The target is a phosphatidylethanolamine-binding protein from Pseudomonadota.

Target sequence: MTLAHRLSGLAPLLFCGIWAGAATAQDTFALTSPAIVSGGDLPSDLKCSRDGGDGLSPPLVWSTVPEGTQSLAVIMQHYPRGKIAGTDAPSQYWLLWNIPADTTAIPRGNPTSLGDEGADKDERFTGYTPPCSPRGARHEYTITLYALNAAPETLPSNDSLQVDWTTMTQAIGPLVISSSSFTFWN

Starting minibinder sequence: KVTLERVQRRIESAALYLANNPEAFAEQAQEYIDAFKAAGGSEEDIAKLESLLQFLLKNKGKIKAIVKAAQEKGDDLSPSFGPEYRKLLEEQ

Predicted starting complex, target first:
Amino acid sequence: MTLAHRLSGLAPLLFCGIWAGAATAQDTFALTSPAIVSGGDLPSDLKCSRDGGDGLSPPLVWSTVPEGTQSLAVIMQHYPRGKIAGTDAPSQYWLLWNIPADTTAIPRGNPTSLGDEGADKDERFTGYTPPCSPRGARHEYTITLYALNAAPETLPSNDSLQVDWTTMTQAIGPLVISSSSFTFWN
Amino acid sequence: KVTLERVQRRIESAALYLANNPEAFAEQAQEYIDAFKAAGGSEEDIAKLESLLQFLLKNKGKIKAIVKAAQEKGDDLSPSFGPEYRKLLEEQ
């Protein structure tokens, strides 16, 4: 009795391989930018005014926020020559906290409706600092999105020049559930 | 959280970063004002923002000179928001 060789056993194996790959990619907390290829150069339109861009913040999108997330935070930073990660503070370019946990994207262009902002690079205003590296130099910048298990209560609920990179990382560090980052050159 | 103070800072910062392209500055600043309107900003506060925009456009030559001077001093591998710009803003 050989009619039962319907060969349906082969189809499940092919089926299984396809499903496993797709599901893994979609369930990761992953930060990307529609405008910036990770590890690539900053696009011309996002460059500082000296270099012909508008110097506005890049668009950010991310996938599934981890369970238990109560708020999100963003840090953009660059370690100048002679500054050592883990020992020194980097130059800060964007410090943003109290982003609602149900947020899935930050639009391009220094949006006004999201979170609270810390000091810019020169500590004169709050918000985003466009990279404006010396001509001929290539500096690496990192943008990190943090998923936090609480709103950071030691940070103010408003924009503040008194929140620098050190203050922010000390406040959010104990709260981090997960993070995702990408880099770019300018 | 779209506040008057946040929108003012965005417009002030955009004037510096777009000092070489005042048409782009005006467009970006208007987008910030429109977002403030959509968020329920008062007509009094909207008028303050529109007055700020016109003041900065009127002074675009001074702003461009401030940015250029800062860049020539080497202050501005990132553009300086130095005391000269703060003094200009206080003239409003």

All structures and binding changes here are computed predictions, not laboratory measurements.

The first step combines R6Y and F81D. The binder's R6, on helix 1, forms salt bridges with target E117 and D159, packs against T112, and hydrogen-bonds to the backbone of T112, L114 and G115. Binder F81, in a loop, rests on target F125. Once both changes are in the sequence, predicted affinity is far lower, and the binder has no reliable placement. Tyrosine probably cannot replace arginine's charge and hydrogen bonds, and aspartate is a poor partner for a phenyl ring, so either could be responsible.

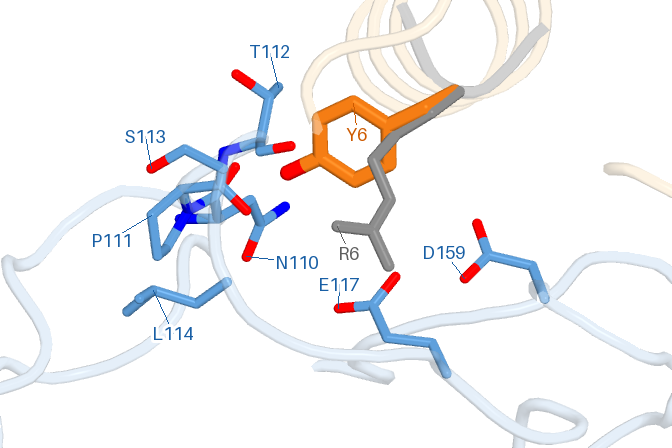
R6Y is shown near target T112, E117 and D159, with the old side chain gray, the new one orange and target residues blue. Throughout, dashed lines are the polar contacts of just the one model drawn; a bond that most other predictions lack is treated as absent in the text.

The next step pairs R6Q, at that same arginine, with S78Y, at a binder loop serine with no steady target contact. This variant probably binds far less strongly than the start, and its placement is again uncertain. Glutamine can donate hydrogen bonds but is shorter and neutral, which suggests that reach or charge matters, though the added tyrosine may also hurt.

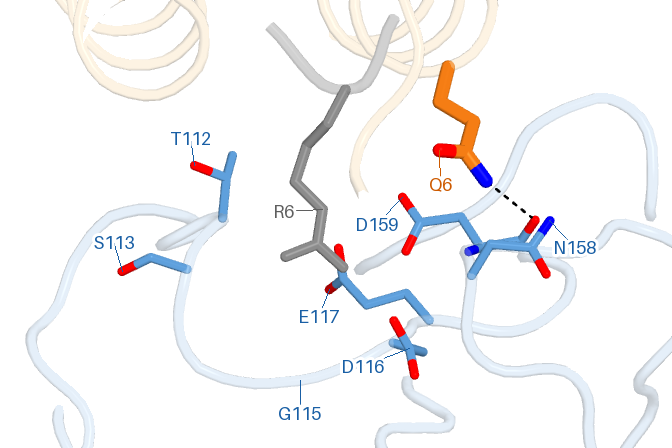
R6Q is shown with target T112, G115, E117 and D159.

P79T changes a binder loop proline that has no consistent partner on the target. Placed in the starting design, it leaves predicted binding about where it was. The threonine packs against target D120 and F125 and hydrogen-bonds to D122, but these contacts bring no evident benefit, and the change is not kept.

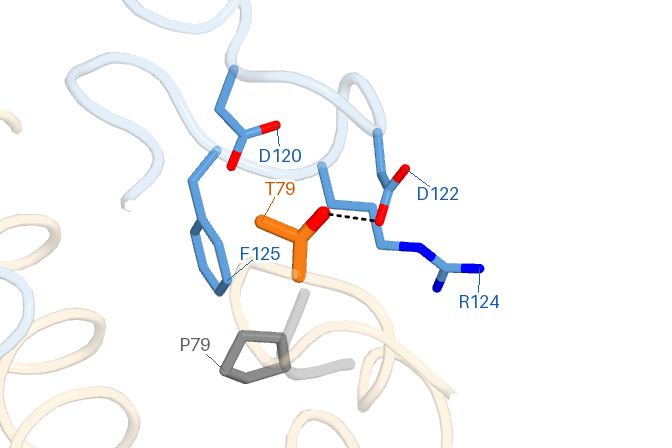
P79T is shown with target D120, D122 and F125, the old binder overlaid on the new pose.

R6L comes with G82R, replacing the arginine that bridges target E117 and D159 and a binder loop glycine that grazes target R124. The prediction for the pair is a large loss, with no dependable bound arrangement. Leucine offers the acidic site no polar group, while the new arginine may be repelled by R124. The two effects cannot be separated.

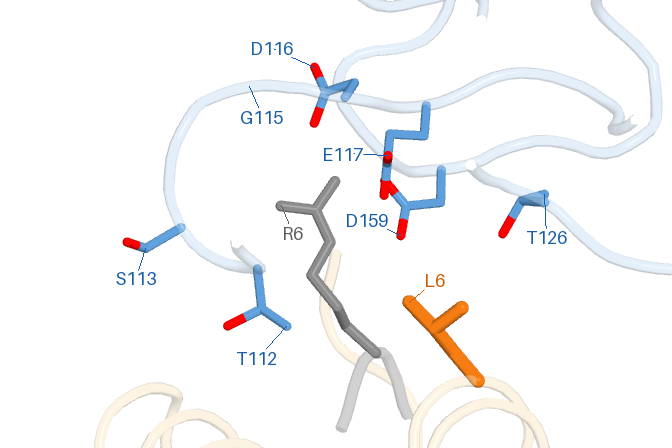
R6L is shown among target T112, G115, E117 and D159.

K1E and Y85K follow together. The binder's N-terminal K1 forms a salt bridge with target D116 and hydrogen-bonds to the S157 backbone, while Y85, on helix 4, makes no steady contact. Computed binding decreases, and the complex is poorly defined. Putting glutamate beside D116 plausibly turns attraction into repulsion, although losing Y85 could also disturb the binder's own fold.

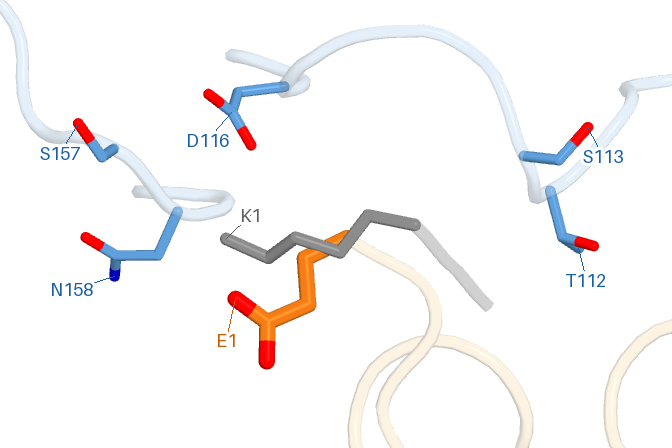
K1E is shown near target D116, S157 and N158.

L77D puts a charge on a binder loop position where leucine only brushes target C132. Applied to the starting design, it yields a binder predicted to be roughly equivalent. The aspartate lightly touches target R50, C132 and P134, and binder Y32 loses its hydrogen bond to the target G109 backbone. The position seems tolerant, and the start remains the current lead.

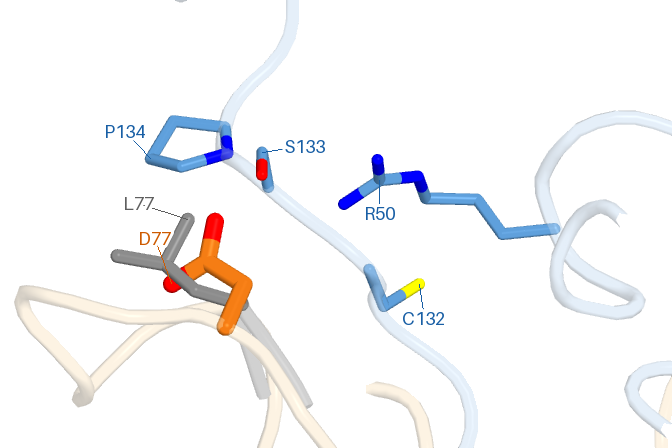
L77D is shown beside target R50, C132 and P134.

R9A trims a helix 1 arginine that just reaches target F125. With alanine in place, affinity is expected to be essentially unchanged. A9 makes no steady contact, so the long side chain apparently contributes little in this design. The current lead keeps R9.

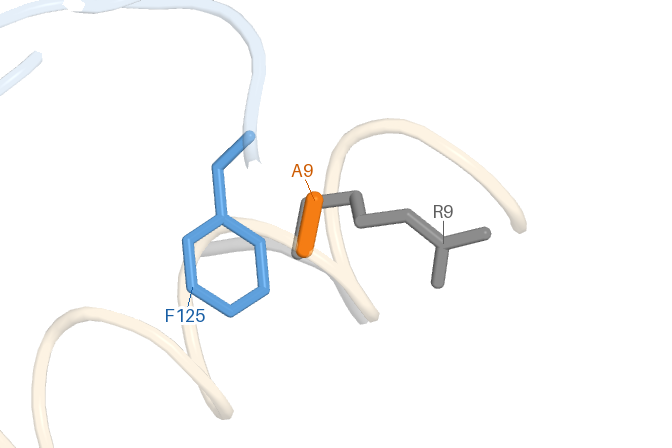
R9A is shown with target F125.

L77D then returns alongside V67L. Binder L77 has its slight contact with target C132, and V67, on helix 3, has no regular partner. The double variant probably binds about as strongly as the current lead and is not carried forward. L67 grazes target S49, while D77 now hydrogen-bonds to target H78 and S91, packs against K121 and makes backbone hydrogen bonds with C132 and S133. Binder S78 also bonds to the target P130 backbone, and binder L89 meets target F125. A richer set of modelled contacts need not mean better predicted binding.

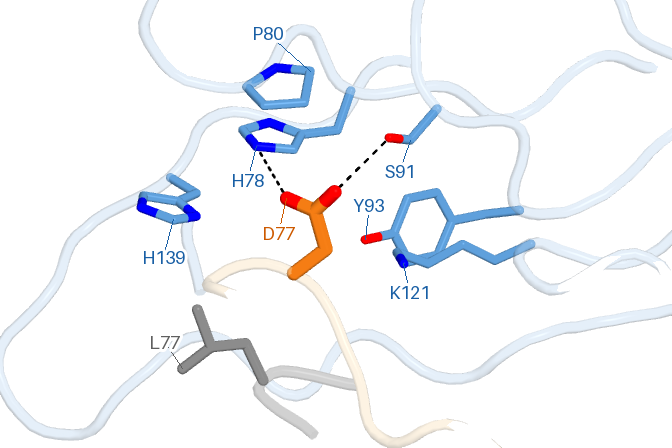
L77D is shown with target H78, S91 and K121, the old binder overlaid on the new pose.

R10K is paired with L77M. On helix 1, R10 forms a salt bridge with target E117, packs against N110 and T112, and hydrogen-bonds to the backbone of N110 and P111; binder L77 skims target C132. Together the changes shift predicted binding favorably, and both enter the current lead. K10 keeps the salt bridge, the T112 packing and the N110 hydrogen bond, while M77 settles against C132. Flexible methionine may fit there better as lysine preserves the charge, but neither can be credited alone.

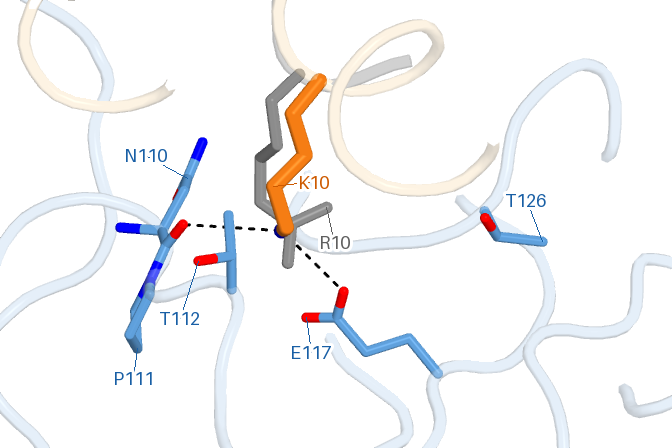
R10K is shown with target N110, P111, T112 and E117.

Further along helix 1, Y17Q replaces a tyrosine that lies against target P130 and hydrogen-bonds to the Y128 backbone. The prediction is a large gain, and this variant becomes the current lead. Q17 makes only light contact with target S49, D54, G55 and P130. Elsewhere, binder K1 gains a backbone hydrogen bond with target G115 and binder R9 a salt bridge with target D159, while M77 loses its packing against C132. Local contacts hardly explain the gain; perhaps a slimmer, neutral side chain lets the whole helix seat better.

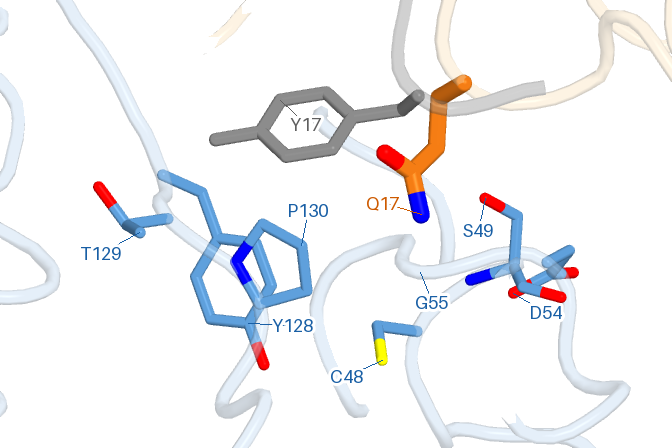
Y17Q is shown among target S49, D54, Y128 and P130.

Q17D alters that same glutamine, with its light contacts around target S49, D54, G55 and P130. Computed binding decreases sharply. D17 only brushes S49 and P130, the new K1 and R9 interactions disappear, and binder V7 no longer packs against target T112. A likely cause is repulsion between the introduced carboxylate and target D54, perhaps compounded by the shorter reach.

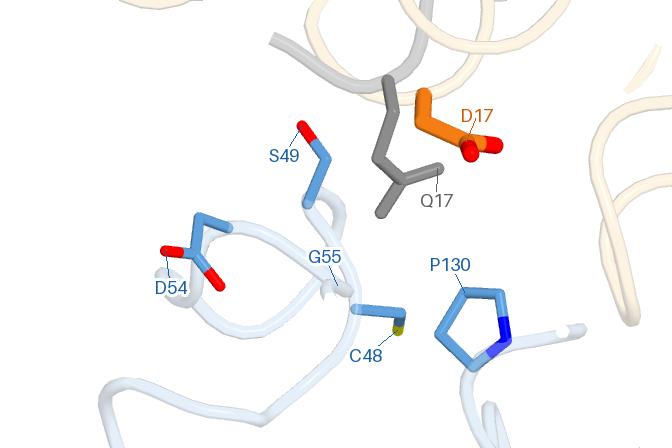
Q17D is shown near target S49, D54 and P130.

Next door, L18R replaces a binder leucine that rests against target D54. Applied to the current lead, it yields a much looser binder in the prediction. R18 still packs against D54 but forms no salt bridge with it, and the bridge from binder R9 to target D159 is lost. The contacts do not readily explain so large a drop, but a nearby opposite charge is evidently no guarantee of benefit.

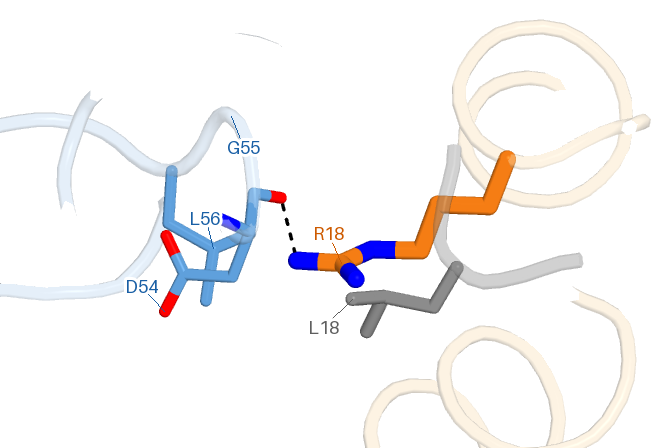
L18R is shown with target D54, G55 and L56.

A35L enlarges a helix 2 alanine that sits just within reach of target T112. Once leucine is there, predicted affinity is far lower, and no convincing placement emerges. Since helix 1 also gathers around T112, there is probably too little room for the extra bulk.

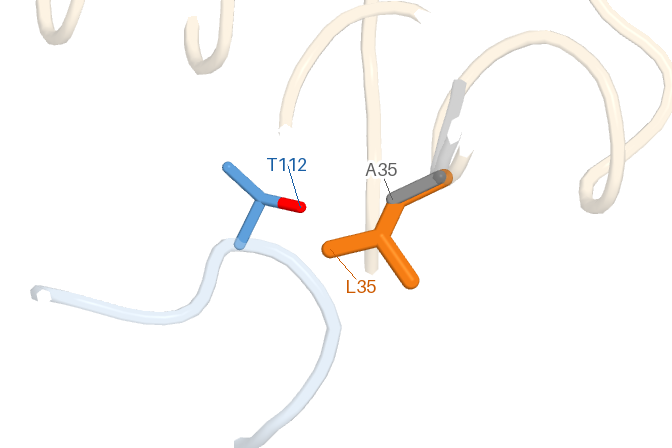
A35L is shown beside target T112, the variant overlaid on the earlier pose.

D75V changes a binder loop aspartate with no persistent target contact. The variant is predicted to bind more strongly and becomes the current lead. V75 itself only grazes target R50, but binder K10 gains a hydrogen bond to the target P111 backbone, Q17 packs against target D54, and Q71 bonds to the target S49 backbone. The binder's V7, R9 and L18 lose their contacts with T112, D159 and D54, respectively. The benefit looks indirect, perhaps through an altered loop conformation, and the R9 salt bridge appears dispensable.

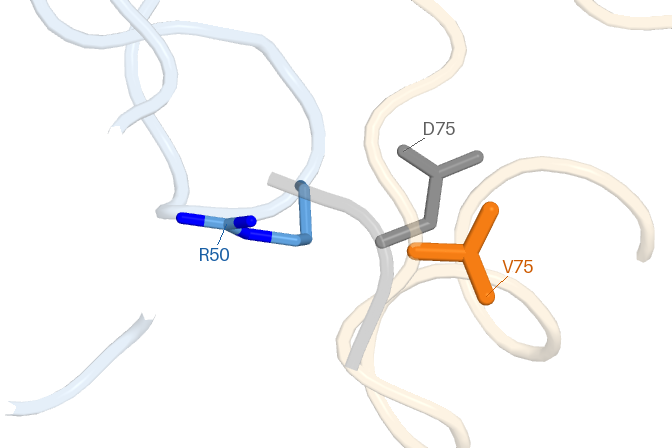
D75V is shown with target R50, the old binder overlaid on the new pose.

R6A is combined with A70R. Binder R6 still bridges target E117 and D159 and bonds to the T112 and G115 backbone, while A70, on helix 3, lightly touches target R50. Placed in the current lead, the pair shifts predicted binding very unfavorably, leaving no trustworthy pose. Alanine cannot make the polar contacts of R6, which is the likely problem, though an arginine near target R50 could add repulsion.

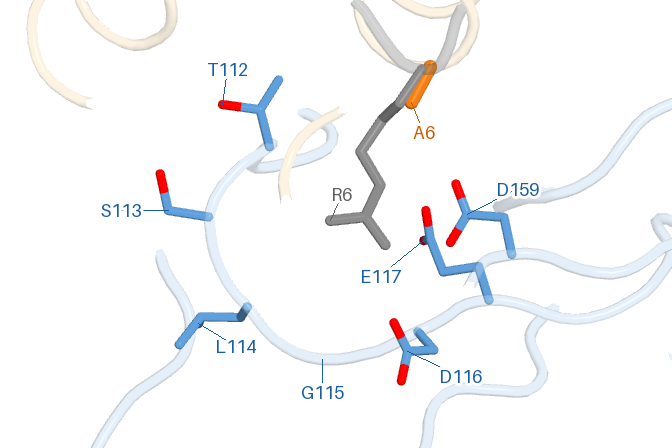
R6A is shown among target T112, G115, E117 and D159.

Q17R replaces the binder glutamine now packed against target D54. The prediction is a large loss. R17 lies against target L56 instead, and the binder shifts: its R9 leaves target F125, and its Q71 loses target S49 and R50. With tyrosine, aspartate and arginine all faring much worse than glutamine, this site seems to prefer a neutral side chain of moderate size.

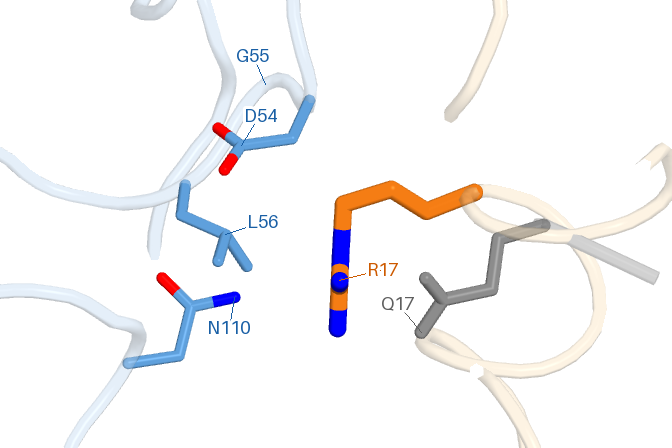
Q17R is shown with target D54, L56 and N110, the old binder overlaid on the new pose.

The best design of the series carries R10K, Y17Q, D75V and L77M. It has a confidently modelled interface and is predicted to bind far better than the start.

Final sequence: KVTLERVQRKIESAALQLANNPEAFAEQAQEYIDAFKAAGGSEEDIAKLESLLQFLLKNKGKIKAIVKAAQEKGVDMSPSFGPEYRKLLEEQ

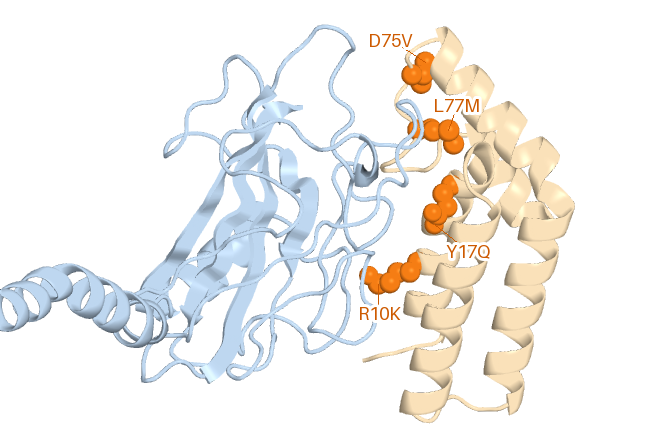
The whole final complex is shown with the target pale blue, the binder pale orange and the side chains that differ from the start as orange spheres.

The predictions favor a binder whose helix 1 brings positive charge and hydrogen-bond donors to the target loop from N110 to E117 and to D159. Arginine at position 6 looks central: every variant lacking it fares far worse, although each also carries a second change. Lysine serves at position 10, binder V2 and Y32 pack around target T112, and position 35 does better small. At position 17, glutamine is clearly preferred among the residues tried.

A second patch sets binder Q71 against target S49 and R50, and binder D76, S78, P79 and F81 against target C132, P130, T129 and F125, respectively. Here the predictions favor valine over aspartate at 75 and tolerate some variety at 77 and 79. They argue against replacing R6, putting either charge or tyrosine at 17, arginine at 18 or bulk at 35, and, less certainly, against an acidic residue at position 1.